Substitutions in a minibinder against an Arthrobacter serine/threonine protein phosphatase

Target sequence (possibly a single domain of the phosphatase): MVTPLPAQNTFDHLRSSDGEHVGYINLTQDGRFVPFDLLHRQRAEPMDLDEAENLLDELGLRMFTEDWWLIRDGQQEKVLICEIRRDSISVARAMPGTIAKSVDLTETIDLPLPTDRLVQTGQSA

Starting binder, 67 residues: PSEAELRQMVLEDFVAAYRRLMRQISDEEVMAILREIAADPDGSLEAEFRREFAEIFLLSLERRAAQ

The target site combined a hydrophobic patch (F11, L27, F33, L49) with polar edges, including N9, the Q29 to R32 turn, and the acidic D48, D50 and E53. The starting binder covered the patch with L11 and V15 from helix 1 and F53, I56 and F57 from helix 3. Every structure and binding outcome here was computed, so each is a plausible estimate that no experiment has checked.

Each variant was built on the baseline, meaning the best design up to that point.

1. A to P at position 32: the predicted binding outlook was positive, and this variant became the baseline. Neither residue, in binder helix 2, made steady contact with the target, so the contacts did not explain the gain. Proline restricts the backbone and may have subtly changed how the helices sat together.

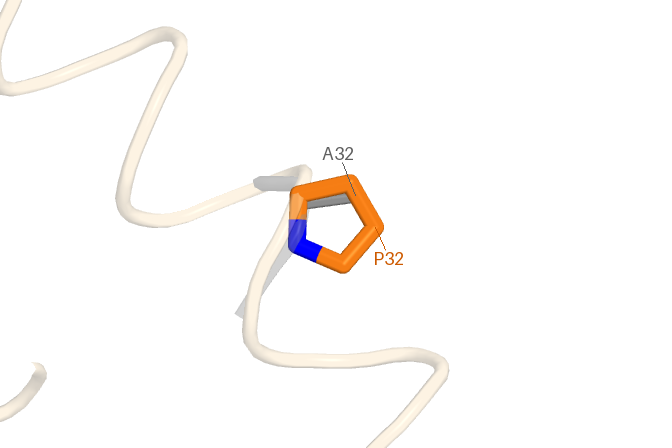
A to P at position 32, with the old binder overlaid on the new pose, the old side chain gray and the new orange; target residues would be blue, but none is near enough to draw. Only one of the repeated predictions is pictured each time, with dashes for its possible hydrogen bonds; some don't hold up in repeat predictions, and the text doesn't count them.

2. L to Y at position 59: in silico, affinity declined relative to the baseline, which was retained. The leucine in helix 3 had packed against target D30, whereas tyrosine only grazed it. A few contacts formed elsewhere, but binder I56, S60 and R63 each lost one with the target's Q29 to G31 stretch. The larger ring may have shifted the helix along that turn.

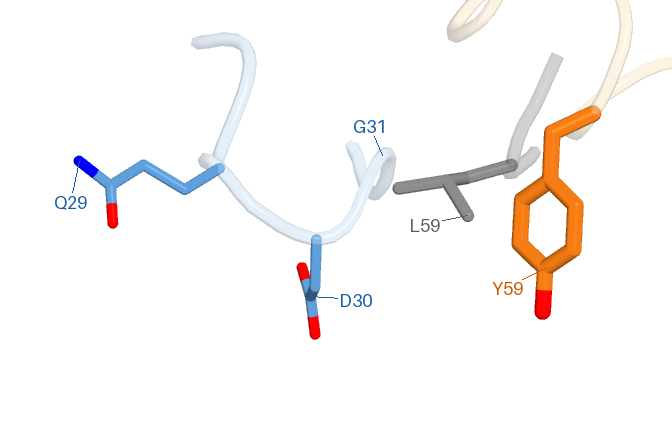
L to Y at position 59, with target Q29, D30 and G31.

3. R to Y at position 63: grafting this onto the baseline left its predicted grip about the same, and it was not kept. The arginine in helix 3 had hydrogen-bonded to the backbone of target D30 and G31 and packed against target R32. Tyrosine kept only the packing, while binder S60 gained a hydrogen bond to the G31 backbone. Arginine's bonds therefore looked replaceable.

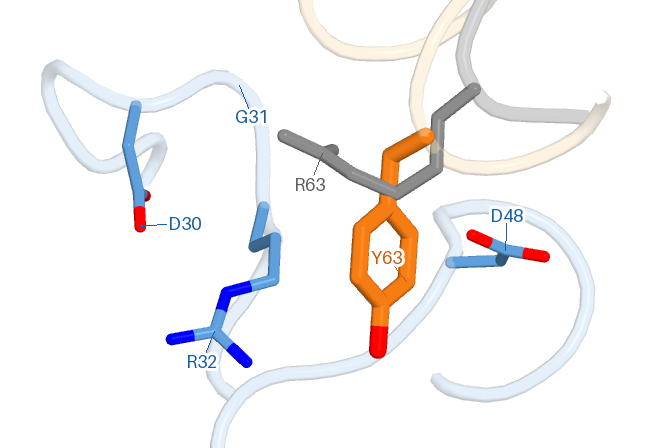
R to Y at position 63, with target D30, G31, R32 and D48.

4. R to M at position 7: benchmarked against the baseline, this variant ranked lower for predicted binding and was dropped. The arginine in helix 1 had hydrogen-bonded to target N9. Methionine, which has no side-chain donor, rested against target Q8 instead, and binder I56 lost its packing on target Q29. This polar edge apparently favored a hydrogen bond over nonpolar contact.

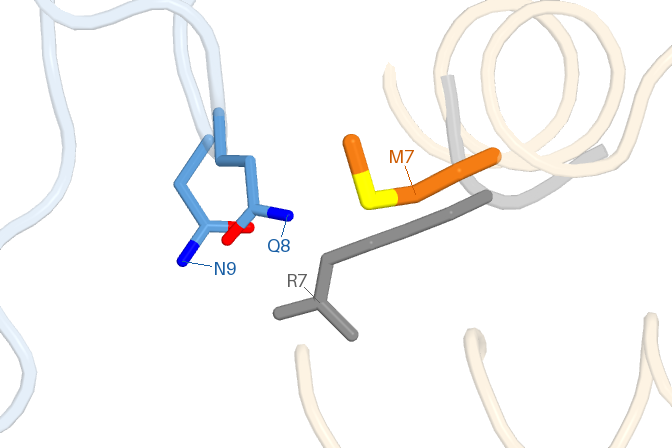
R to M at position 7, with target Q8 and N9.

5. E to L at position 52: the predicted outlook was strongly negative, so the baseline stood. The glutamate in helix 3 had only brushed target Q29, and leucine only brushed target N9. Binder I56 lost its packing on Q29, and binder R63 lost its hydrogen bond to target G31, although binder S60 gained one. The penalty was large for so slight a contact, perhaps because a hydrophobic group suited these polar surroundings poorly.

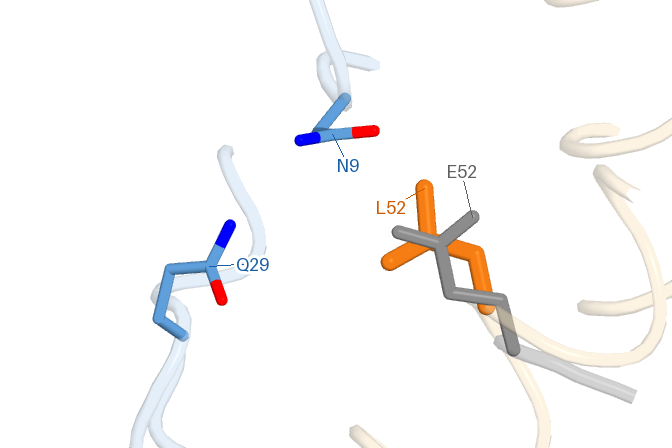
E to L at position 52, with target N9 and Q29.

6. E to K at position 52: computed affinity fell below the baseline's, and the substitution was discarded. Lysine skimmed target Q29 much as glutamate had, and binder I56 again lost its packing there. Being long and polar was not enough, which suggested that the sign of the charge mattered.

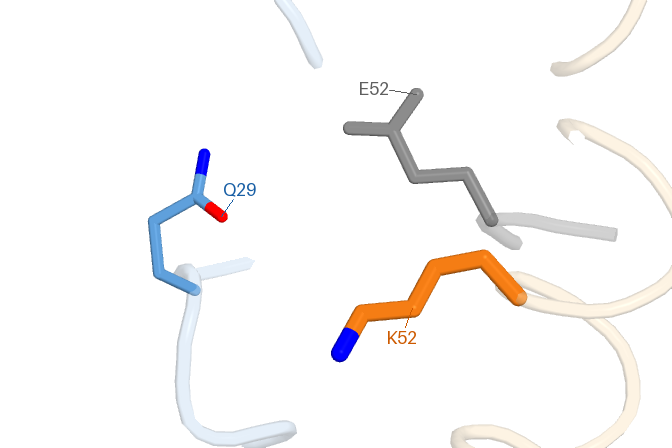
E to K at position 52, with target Q29.

7. M to R at position 9: adding this to the baseline left the modelled grip essentially unchanged, and it was not carried forward. Neither side chain at this helix 1 position touched the target consistently, which probably explained why a new charge was tolerated.

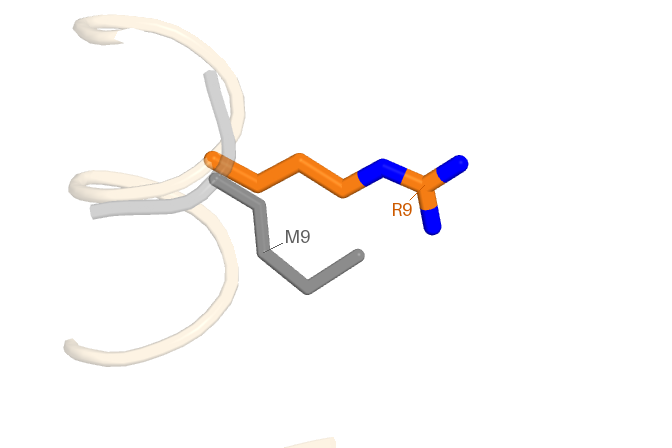
M to R at position 9, with no target residue near enough to draw.

8. E to H at position 52: set against the baseline, this variant placed lower for predicted binding and was left behind. Histidine traded glutamate's faint contact with target Q29 for a faint one with target N9, and binder S60 gained its hydrogen bond to target G31. Those contacts did not account for the decline. Leucine, lysine and histidine all removed a negative charge, a plausible common cause.

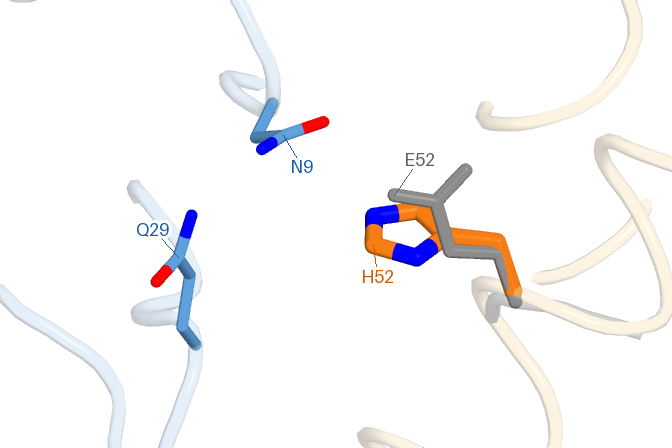
E to H at position 52, with target N9 and Q29.

9. L to I at position 11: the binding forecast was unfavorable, and leucine stayed. Both side chains packed from helix 1 against target N9 and F11, and the variant even gained the bond from binder S60 to target G31. The cause was not evident from the contacts. Isoleucine branches closer to the backbone, so it may have fitted the surface or the helix less well.

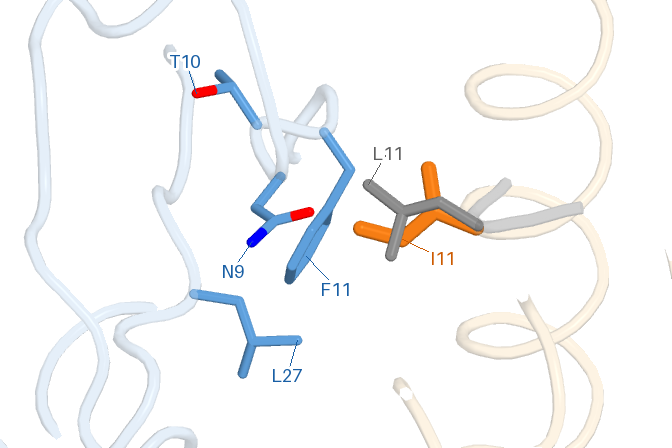
L to I at position 11, with target N9, T10, F11 and L27.

10. E to D at position 52 and F to R at position 57: in silico, affinity fell far below the baseline's, and neither was kept. The variant could not be placed reliably on the target, so its contacts were unknown. Binder F57 had packed from helix 3 against target L27 and F33, where burying a charge would be expected to cost heavily. However, position 52 had already proved sensitive, so the blame could not be divided.

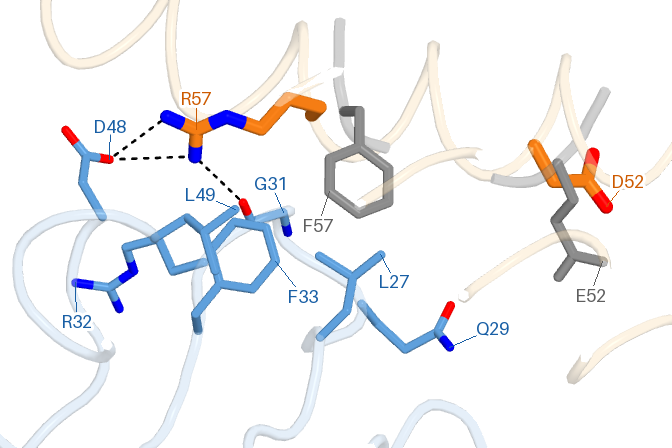
F to R at position 57 and E to D at position 52, with target L27, Q29, G31, R32, F33, D48 and L49.

11. R to L at position 63: introducing this tightened the predicted grip, and the variant became the new baseline. Leucine gave up arginine's backbone hydrogen bonds and lay lightly against target D30, G31 and R32, while binder S60 bonded to the G31 backbone. Removing a positive charge beside target R32 may have helped. Yet tyrosine had also removed it and gained the S60 bond without improving, so leucine's smaller size or its preference for helices perhaps made the difference.

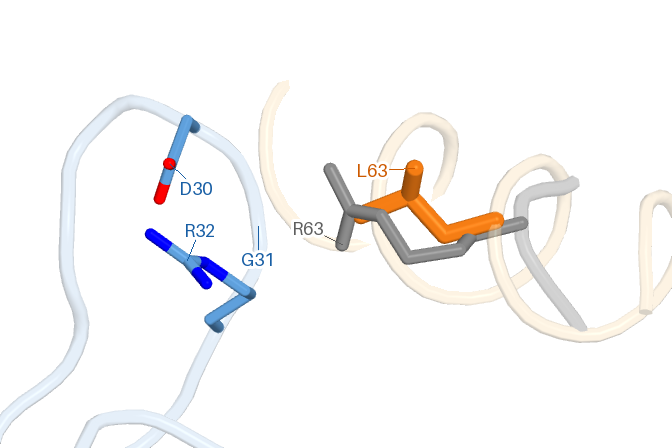
R to L at position 63, with target D30, G31 and R32.

12. I to Y at position 25: compared with the baseline, this variant ranked about equally for predicted binding and was not adopted. The position lay in a binder loop, where neither residue had any lasting contact with the target, so the added ring apparently had nothing to engage.

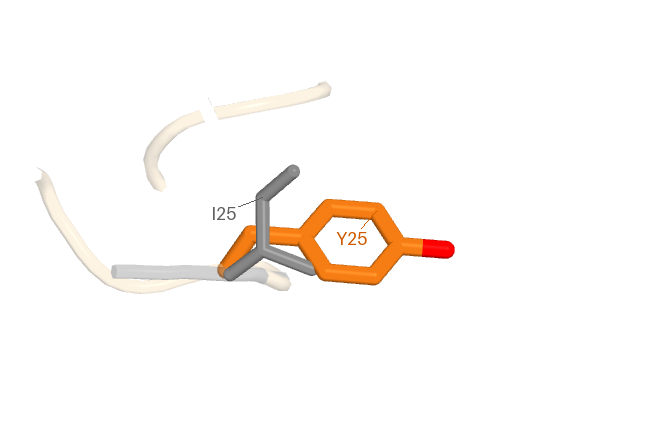
I to Y at position 25, with no target residue within drawing range.

13. I to Y at position 25 and A to G at position 47: the predicted outlook was neutral, and the baseline remained. Both positions lacked steady target contacts before and after. Glycine usually weakens helices, but with tyrosine alone already neutral, it seemed to cost little at this point in helix 3.

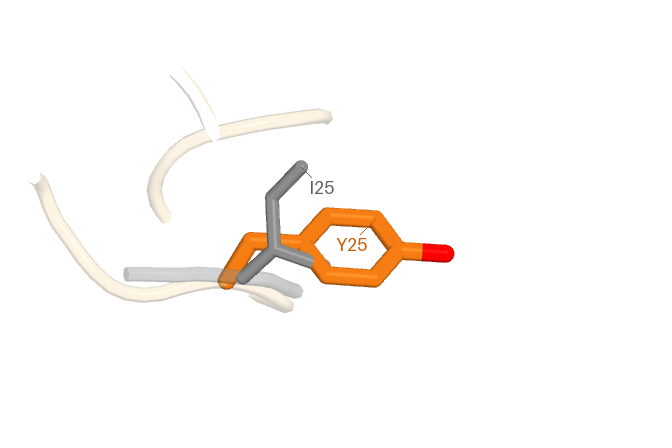
I to Y at position 25 in the two-substitution variant, with no target residue close enough to show.

14. F to M at position 14 and M to R at position 22: computed affinity improved over the baseline, and both were carried forward. In helix 1, position 14 made no steady target contact with either residue. Position 22 went from having none to forming salt bridges with target D48 and D50. Meanwhile, binder R64 lost its bridge to D50, and binder S60 its packing on target F33. An arginine reaching two carboxylates was the likelier source of the gain, but neither substitution was tested alone.

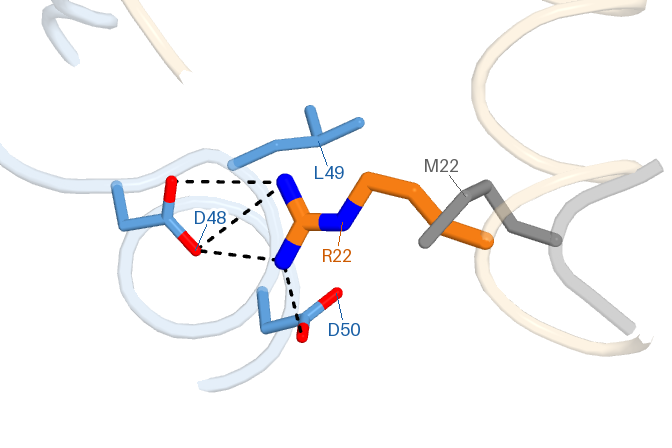
M to R at position 22, with target D48, L49 and D50.

15. D to E at position 13 and L to A at position 59: grafting these on left the modelled grip much as it was, and neither was retained. Position 13, in helix 1, stayed clear of the target, while alanine kept only a trace of leucine's packing on target D30. Since tyrosine had also weakened that contact, its penalty more plausibly came from bulk than from the lost packing.

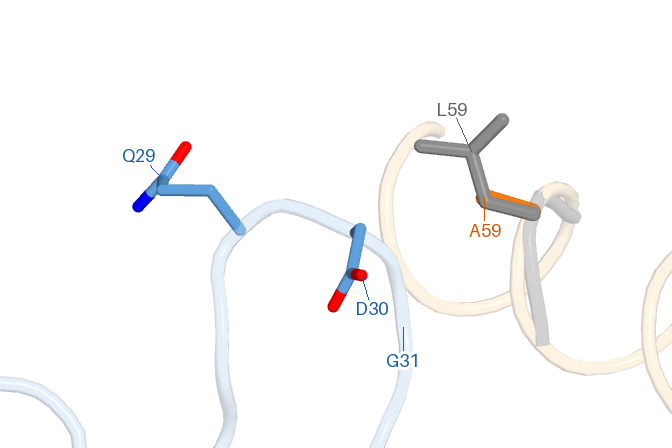
L to A at position 59, with target Q29, D30 and G31.

16. R to K at position 19 and R to D at position 23: benchmarked against the baseline, the pair came out level for predicted binding and was not kept. In helix 1, lysine preserved the salt bridge to target E53 and packed against target L49 instead of E53. Aspartate lost R23's marginal contact with E53. Keeping a positive charge at position 19 was apparently sufficient.

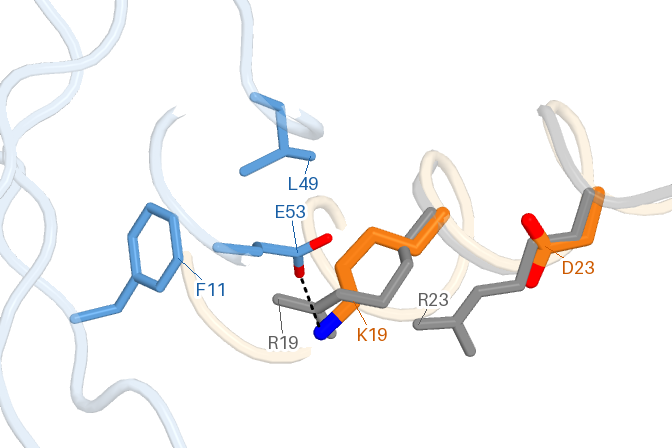
R to K at position 19 and R to D at position 23, with target F11, L49 and E53.

The best design overall was variant 14, which carried A to P at position 32, R to L at position 63, F to M at position 14 and M to R at position 22. Its predicted binding was far better than the starting binder's, and its interface was modelled with confidence.

Final binder: PSEAELRQMVLEDMVAAYRRLRRQISDEEVMPILREIAADPDGSLEAEFRREFAEIFLLSLELRAAQ

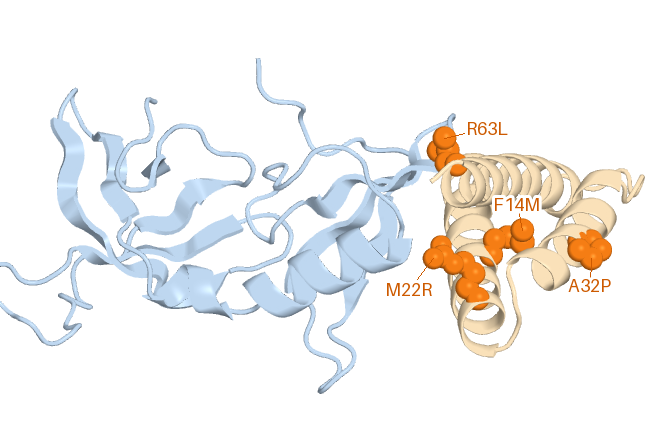
The whole final complex, with the target pale blue, the binder pale orange and side chains that differ from the start as orange spheres.

For this target, the predictions favored a hydrophobic center: binder L11 against target N9 and T10, V15 on target F11, Y18 on target L49, I56 on target L27 and Q29, and F57 on target L27 and F33. Of these, only position 11 was varied alone, and leucine was preferred to isoleucine.

Around that center, they favored hydrogen bonds from binder R7 to target N9, and from binder Q8 and S60 to the backbone of target T10 and G31. The target's acidic edge was matched by positive side chains: binder R22 at D48 and D50, R64 at D48, and arginine or lysine at position 19 for E53. Beside target R32, leucine served best at binder position 63.

The predictions argued against replacing binder E52 despite its slight contact, putting a bulky ring at position 59, or removing the donor at position 7. A charge at position 57 also looked risky, though it was never isolated. Changes away from the interface were mostly neutral, with binder P32 a favorable but unexplained exception.